# Substitutions in a minibinder against a Faecalibaculum PRD domain-containing protein

Target, a PRD domain-containing protein from Faecalibaculum: VSMDRFQLLLSSGVITEQTCEKAVRIQNSLADRFAQEEALDMFVTHYAMALERQNRQEIISGPDQAVFSEIVRSAHYPQACSLLQELDDLTQSEFPEPEQQFMIMHLVTLIDRNS

Starting minibinder: EKLSLLITVYVRKNGKDIPVGEAEIDEDMSDKEIDEIMDEFAKIIVSSDGELKIEFIDTEIKKEEKYGDKKEAIEQLLDALFPAYLKIERKKKN

Backbone model:
């Protein structure tokens, strides 16, 4: 959906070519499942920025754990975790737990809003 | 109760903060509207010359100011928009 967004971020130097390629790859992987969902665009943007944080070895604190506890209790949590693993396999990425938690929050929300 | 967040982006130049963009986010906004605000701010941020300041003012008259380069500003913007996607009230600090 947001090839213009990724091109803007790439041309300005906010993301690298490698990150852009990975972001496009995961967006294409999800497009048939979430094609009309703007939350997908927000998630893929977040994933791209997380890849860049990993490239510069930046450590983050993760989400508010009270908020994340509600996400863990979601019926969509197992599917979100499985989906994140699929995407990380696709991009050959290993994220620290704080990053995984933010991604899972996005994915639970995305799954909940689909259909 | 209706949550409102005012976001203002400034470019810091010659000791002055010059406003370059402003938007209001509330819980009634659609995912599409929030995504469009992200795109508009991303364009402003990446085209800016210099250090950026982003000011966040919520409905409880709480003000936060964050500074950074383009990458940091994009991350700060995403962090601010994330609760709107989740429809989660911002946590009180008391």
């Amino acid at each position: 959906v947001s090839m213009d967004r990724f091109q803007l971020l790439l041309s300005s130097g906010v993301i690298t070519e490698q990150t852009c390629e990975k972001a496009v790859r995961i967006q294409n992987s999800l497009a048939d499942r979430f094609a009309q969902e703007e939350a997908l665009d927000m998630f893929v943007t977040h994933y791209a920025m997380a890849l860049e944080r990993q490239n510069r070895q930046e450590i983050i604190s993760g989400p508010d754990q009270a908020v994340f506890s509600e996400i863990v209790r979601s019926a969509h949590y197992p599917q979100a975790c499985s989906l994140l693993q699929e995407l990380d396999d696709l991009t050959q990425s290993e994220f620290p737990e704080p990053e995984q938690q933010f991604m899972i929050m996005h994915l639970v929300t995305l799954i909940d809003r689909n259909s | 109760e209706k949550l409102s967040l005012l976001i203002t982006v400034y470019v810091r130049k010659n000791g002055k903060d010059i406003p370059v963009g402003e938007a209001e986010i509330d819980e009634d906004m659609s995912d599409k509207e929030i995504d469009e605000i992200m795109d508009e701010f991303a364009k402003i941020i990446v085209s800016s010359d210099g250090e950026l300041k982003i000011e966040f003012i919520d409905t409880e008259i709480k003000k936060e100011e964050k500074y950074g380069d383009k990458k940091e500003a994009i991350e700060q913007l995403l962090d601010a928009l994330f609760p709107a996607y989740l429809k989660i009230e911002r946590k009180k600090k008391n």

All structures and binding outcomes described here were predicted by computation, and none was measured.

## A to W at position 42

Binder A42, in the first helix, grazed target L8. In prediction, the tryptophan variant looked like a far worse binder than the parent sequence. It had no reliable pose, perhaps because the indole ring was too large for this space.

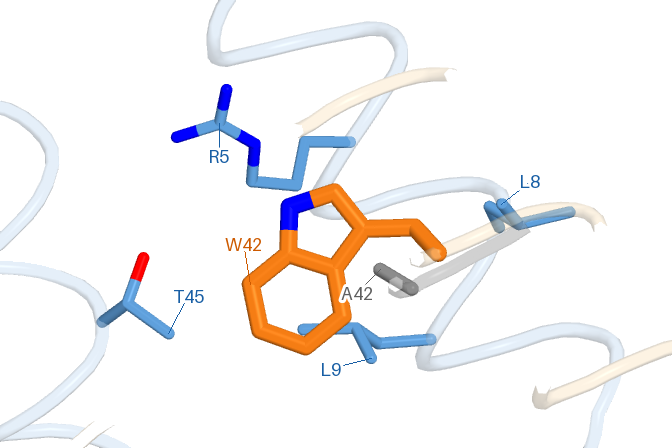
A to W at position 42 near target R5, L8 and L9, with the old side chain gray, the new one orange and target residues blue. Dashes in these pictures mark polar contacts in a single prediction; the discussion ignores those that don't recur across predictions.

## K to R at position 32, K to R at 70, L to D at 81

Binder K32 lay against target E38. In the second helix, K70 brushed target V14 and L81 rested on target M42. Predicted binding was greatly diminished, with no dependable pose. A carboxylate beside methionine may have been costly, but that substitution was not isolated.

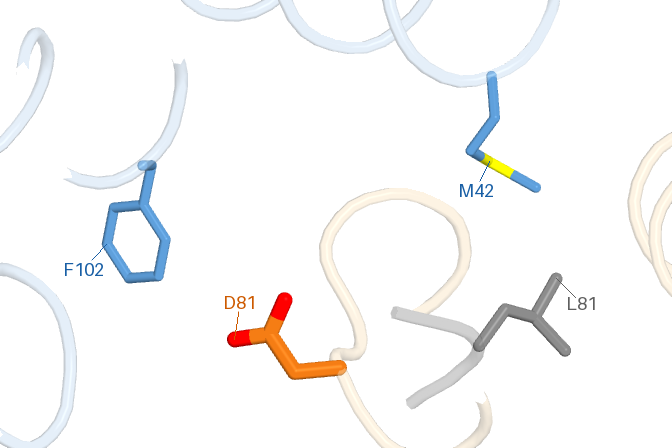
L to D at position 81, overlaid on the earlier pose, with target M42 and F102.

## L to R at position 81

Here binder L81, the neighbor of target M42, was replaced alone. The change sharply decreased predicted affinity and left the pose uncertain. Together with the aspartate design, this suggested that either charge was unwelcome beside that nonpolar side chain.

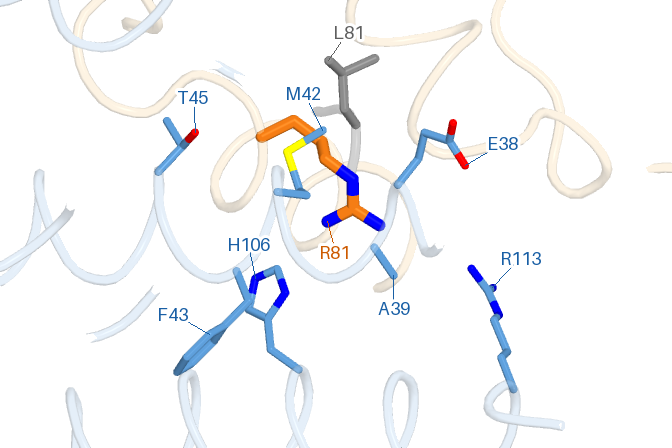
L to R at position 81, overlaid on the earlier pose, with target residues including M42 and H106.

## K to R at position 71

Binder K71, in the second helix, touched target V14 near the like charge of target R56. Following the substitution, the target was predicted to be bound far better, and this design became the parent sequence.

R71 lay along target V14, M49 and R56 and formed a salt bridge with target E58. Its longer reach and flat guanidinium group probably outweighed the remaining repulsion from R56. Elsewhere, binder E75 lost its bridge to target R56, and binder L81 left target M42.

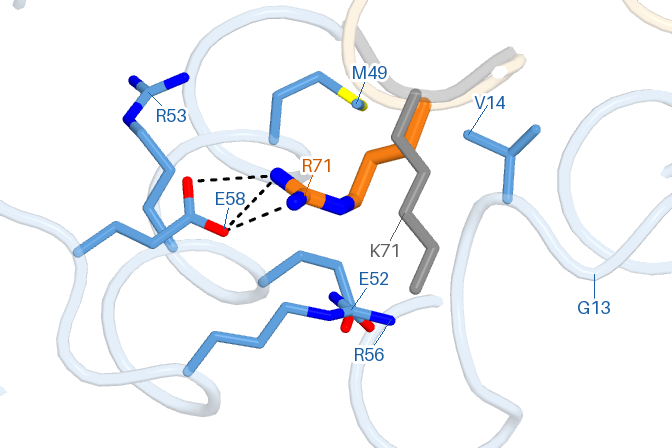
K to R at position 71, with target V14, M49, R56 and E58.

## D to N at position 31, K to S at 32, D to L at 39

In the first helix, binder D31 and D39 formed salt bridges with target R113 and R5, respectively, while D31 and K32 touched target E38. The modelled variant performed far worse than the parent sequence. No credible pose emerged, plausibly because the acidic partners of the target's arginines were gone.

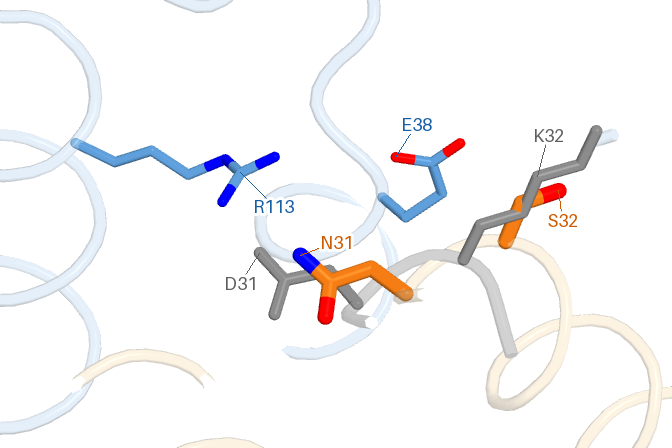
D to N at position 31 and K to S at 32, with target E38 and R113.

## R to Q at position 71, L to I at 78, Y to K at 85

Binder R71 paired with target E58, and L78 covered target T45 and M49. Binder Y85 touched target E38 and A39 and made a backbone hydrogen bond with target R113. This variant looked like a worse binder in the model.

Q71 hydrogen-bonded to target R56 and the V14 backbone, I78 additionally reached target M42 and H46, and K85 made no lasting contact. The gains apparently did not repay the lost salt bridge and aromatic ring.

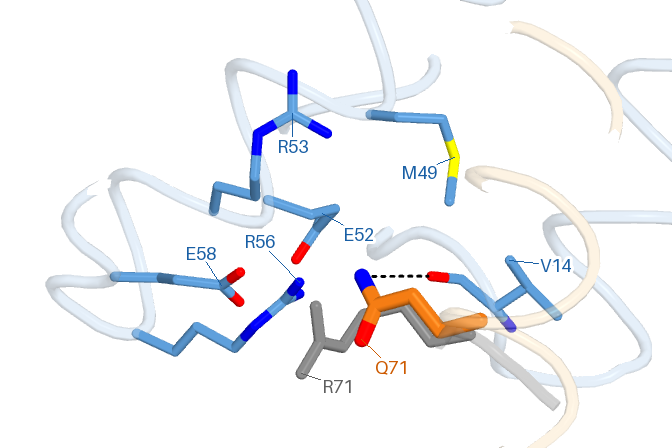
R to Q at position 71, with target V14, R56 and E58.

## D to Y at position 35, R to L at 71, I to L at 74

Binder D35 and R71 formed salt bridges with target R5 and E58, respectively, and I74 sat against target L9 and M49. Computed binding was severely diminished, and the binder could not be placed with confidence. Removing charge pairs from both helices was a possible cause.

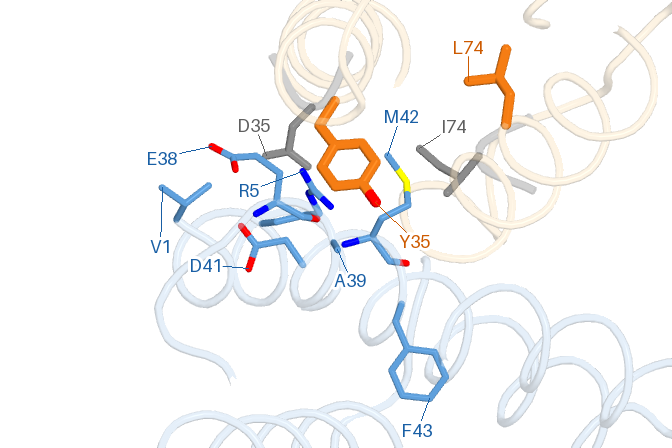
D to Y at position 35 and I to L at 74, overlaid on the earlier pose, with target R5, E38 and M42.

## E to R at position 75, Q to K at 76, Y to H at 85

Binder E75 touched target M49 and paired with target R53, close to acidic E58. Binder Q76 had no stable partner, and Y85 met target E38, A39 and R113. These changes greatly decreased predicted affinity.

The pose shifted. R75 hydrogen-bonded to the backbone of target G13 and V14 but approached target R56, while K76 paired with target E58 and H85 touched target M42. Extra positive charge near the target's arginines may have displaced the helix.

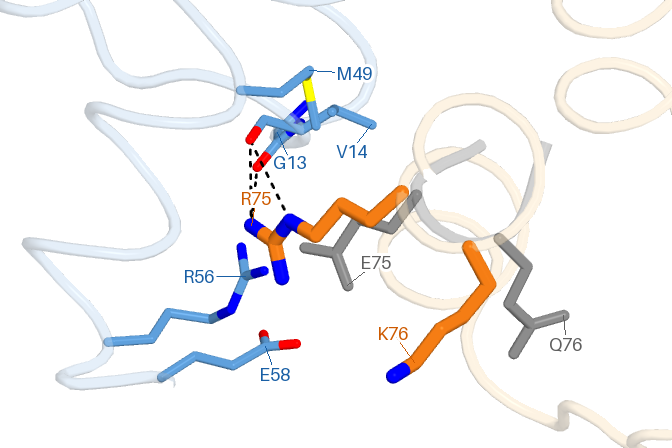
E to R at position 75 and Q to K at 76, with the old binder overlaid on the new pose near target V14, R56 and E58.

## M to I at position 38, E to V at 64, E to M at 75

Binder M38 only skimmed target R5, M42 and T45, and E64, on a strand, had no regular contact. Binder E75 paired with target R53 but lay near target E58. Following these substitutions, the target was expected to be bound better, and all three entered the parent sequence.

In a shifted pose, I38 settled against target R5 and M42, while V64 remained free of the target. M75 lay on target M49 and R53, and binder D79 took over the bridge to R53. Firmer packing and relief of repulsion from E58 could both have contributed.

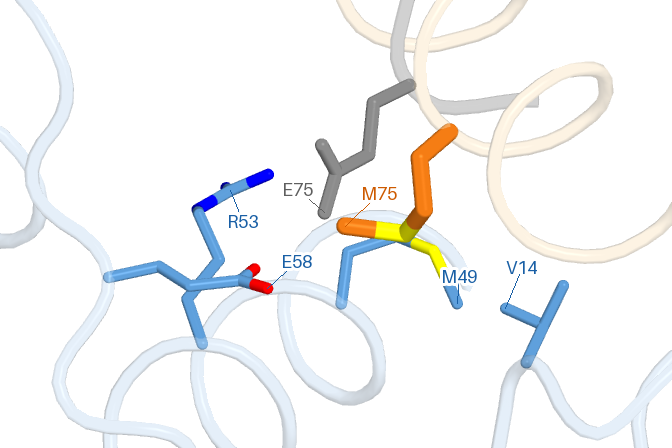
E to M at position 75, with target M49, R53 and E58.

## F to V at position 82, L to P at 86, R to M at 90

Along the second helix, binder F82 covered target M42, T45 and H46, and L86 covered target F102, M105 and H106. Binder R90 touched target V67 and I71 and paired with target E70 and D112. In prediction, this form performed far worse than its parent.

V82 kept the neighbors of the old ring, but P86 moved to target H106 and T109, and M90 only grazed target E70. Lost salt bridges and proline's tendency to distort helices were likely causes.

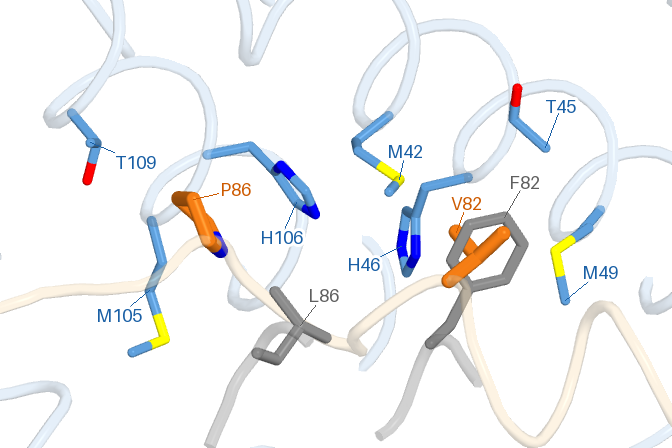
F to V at position 82 and L to P at 86, with the old binder overlaid on the new pose near target M42, H46 and H106.

## D to I at position 35, Y to L at 85, R to Y at 90

Binder D35 held target R5 through a salt bridge and a backbone hydrogen bond. Binder Y85 now rested on target M42 and H106, and R90 paired with target E70 and D112. The variant looked like a much poorer binder in the model.

I35 touched target E38 and M42, L85 lost steady contact, and Y90 met target I71 and hydrogen-bonded to T109. These uncharged contacts apparently could not replace the salt bridges and the ring at 85.

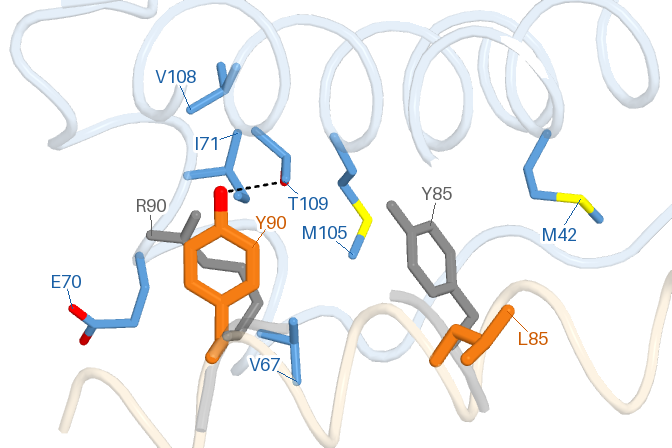
R to Y at position 90 and Y to L at 85, with target M42, I71 and T109.

## P to R at position 83, A to M at 84, E to Q at 89

In the second helix, binder P83 touched target F102, A84 had no steady partner, and E89 touched target T109 and paired with R113. Predicted binding was enhanced, and all three substitutions were carried forward.

R83 kept F102 and hydrogen-bonded to a target loop, at the S61 side chain and the S61 and G62 backbone. M84 stayed clear, and Q89 hydrogen-bonded to target R113. The loop contacts and a more regular helix may have helped, although binder D79 and R90 lost their bridges to target R53 and D112.

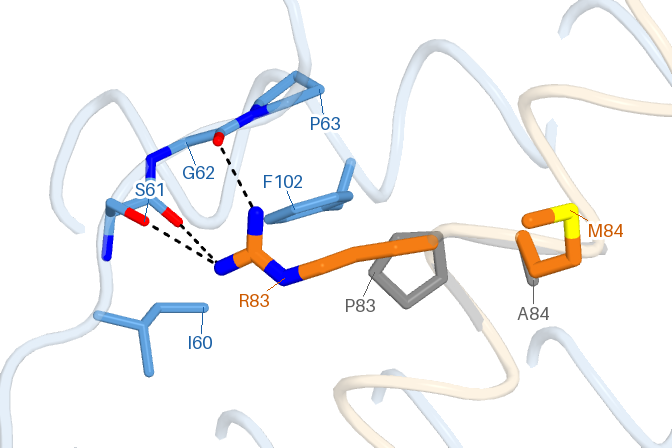
P to R at position 83 and A to M at 84, with target S61, G62 and F102.

## I to E at position 18

Binder I18 lay on a strand without stable target contact. The change left predicted affinity essentially unaltered and was not retained. E18 also lacked a partner, which probably explained the tolerance.

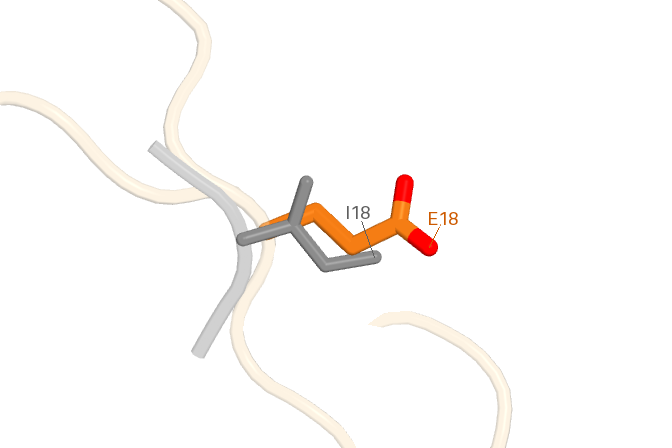
I to E at position 18, with no target residue close enough to draw.

## D to S at position 69

Binder D69 occupied a loop and had no lasting target contact. Following the substitution, the target was predicted to be bound about as well, and the parent sequence stood. S69 likewise stayed clear, and packing changes elsewhere apparently balanced out.

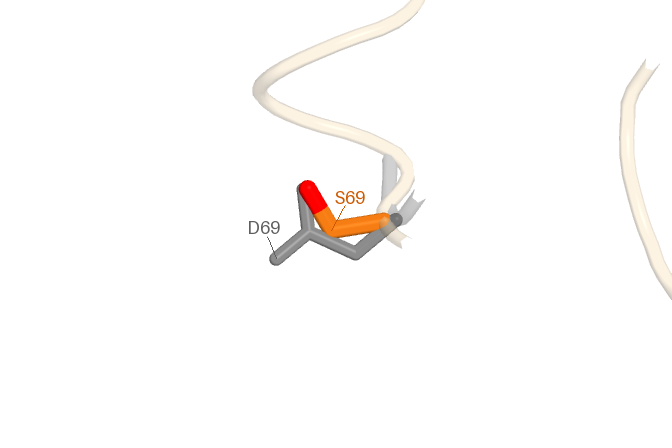
D to S at position 69, with no target residue near enough to show.

## D to E at position 35, F to I at 82, Y to H at 85

Binder D35 gripped target R5. Binder F82 and Y85 shared target M42, with F82 also on target T45 and H46, and Y85 on H106. The modelled variant performed far worse than its parent.

E35 kept the salt bridge but not the backbone hydrogen bond. I82 retained only target H46, H85 retained only target M42, and binder R83 lost hydrogen bonds to the target loop. Smaller side chains probably covered this surface less well.

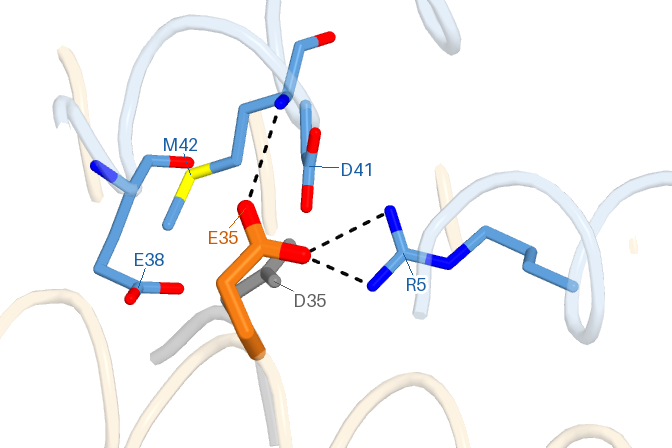
D to E at position 35, with target R5, D41 and M42.

## I to K at position 38, V to I at 46, K to F at 93

Binder I38 lay against target R5 and M42, V46 touched target L8 and S12, and K93 paired with target D112. By prediction, this variant looked like a far weaker binder.

K38 brought positive charge beside target R5, whose backbone hydrogen bond with binder D35 disappeared. I46 kept the same neighbors, and F93 touched target T109 and D112 without a salt bridge. Both charge changes may have hurt.

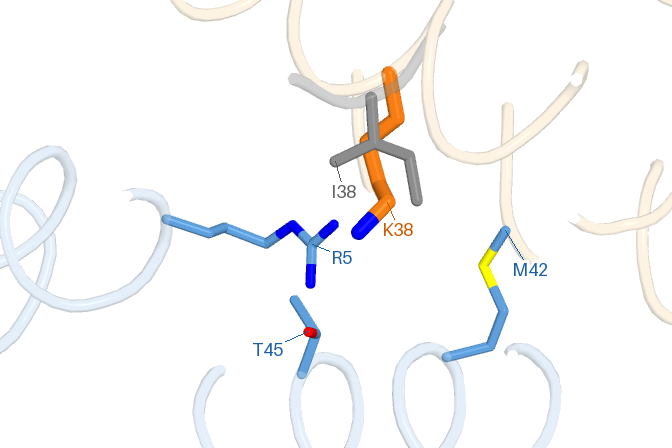
I to K at position 38, with target R5, M42 and T45.

## A to L at position 42

Binder A42 made only glancing contact with target L8. With leucine, predicted binding was diminished. L42 pressed on target R5, the pose shifted, and binder D31 and I34 left target M42. As with tryptophan, the added bulk seemed to prevent close seating of the first helix.

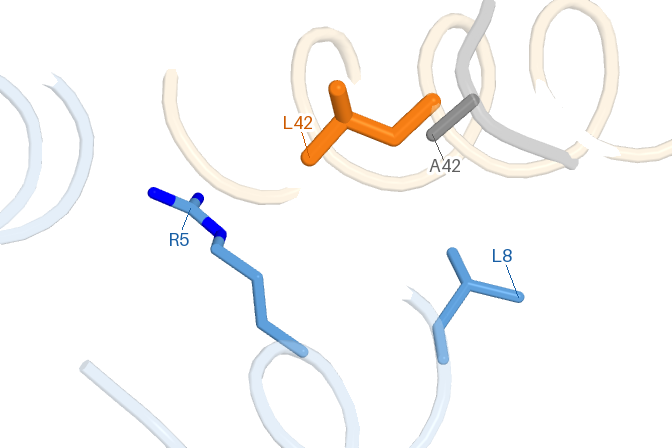
A to L at position 42, with target R5 and L8.

## D to E at position 31, D to E at 35, R to M at 71

Binder D31, D35 and R71 formed salt bridges with target R113, R5 and E58, respectively. Together, the changes sharply decreased predicted affinity.

Both glutamates kept their bridges, but E31 approached acidic target E37, and E35 pressed against target D41. M71 spread over target V14, M49, E52, R53 and R56 without pairing with E58. That loss and the crowding of acids were plausible causes.

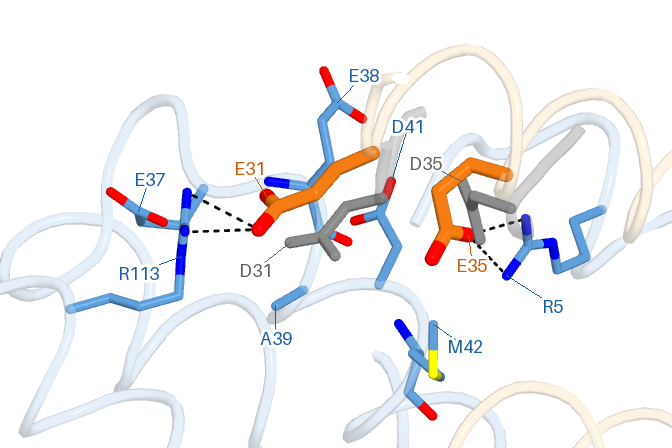
D to E at positions 31 and 35, with target R5, E37, D41 and R113.

## The resulting design

The best design overall was the one completed by the substitutions at 83, 84 and 89. It carried I38, V64, R71, M75, R83, M84 and Q89, had a confidently modelled interface, and was predicted to bind far better than the starting minibinder.

Final sequence: EKLSLLITVYVRKNGKDIPVGEAEIDEDMSDKEIDEIIDEFAKIIVSSDGELKIEFIDTEIKKVEKYGDKREAIMQLLDALFRMYLKIQRKKKN

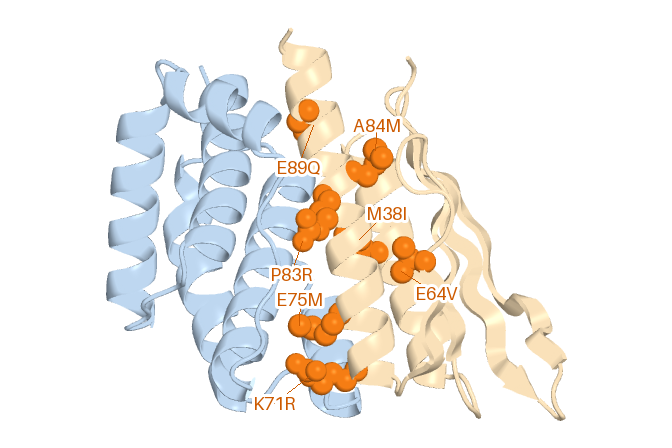
The final complex, with the target pale blue, the binder pale orange and side chains that differ from the start as orange spheres.

## What the predictions favored

On the binder's first helix, the predictions favored aspartates at 31, 35 and 39, facing target R113 and R5, a nonpolar residue at 38 against target M42, and a small alanine at 42.

On the second helix, the clearest gain came from arginine at 71, reaching target E58. Binder I74, M75 and L78 covered the target patch around L9, V14 and M49, while F82, Y85 and L86 covered target M42, H46, F102 and H106. Binder R83 and Q89 supplied hydrogen bonds, and R90 and K93 supplied long basic side chains at the helix's end. Most of these preferences rested on combined substitutions and were therefore less certain.

The predictions argued against bulk at binder position 42 and charge at 81. More tentatively, they disfavored positive charge at 38 or 75, proline at 86, smaller residues at 82 and 85, and lengthening or removing the aspartates of the first helix.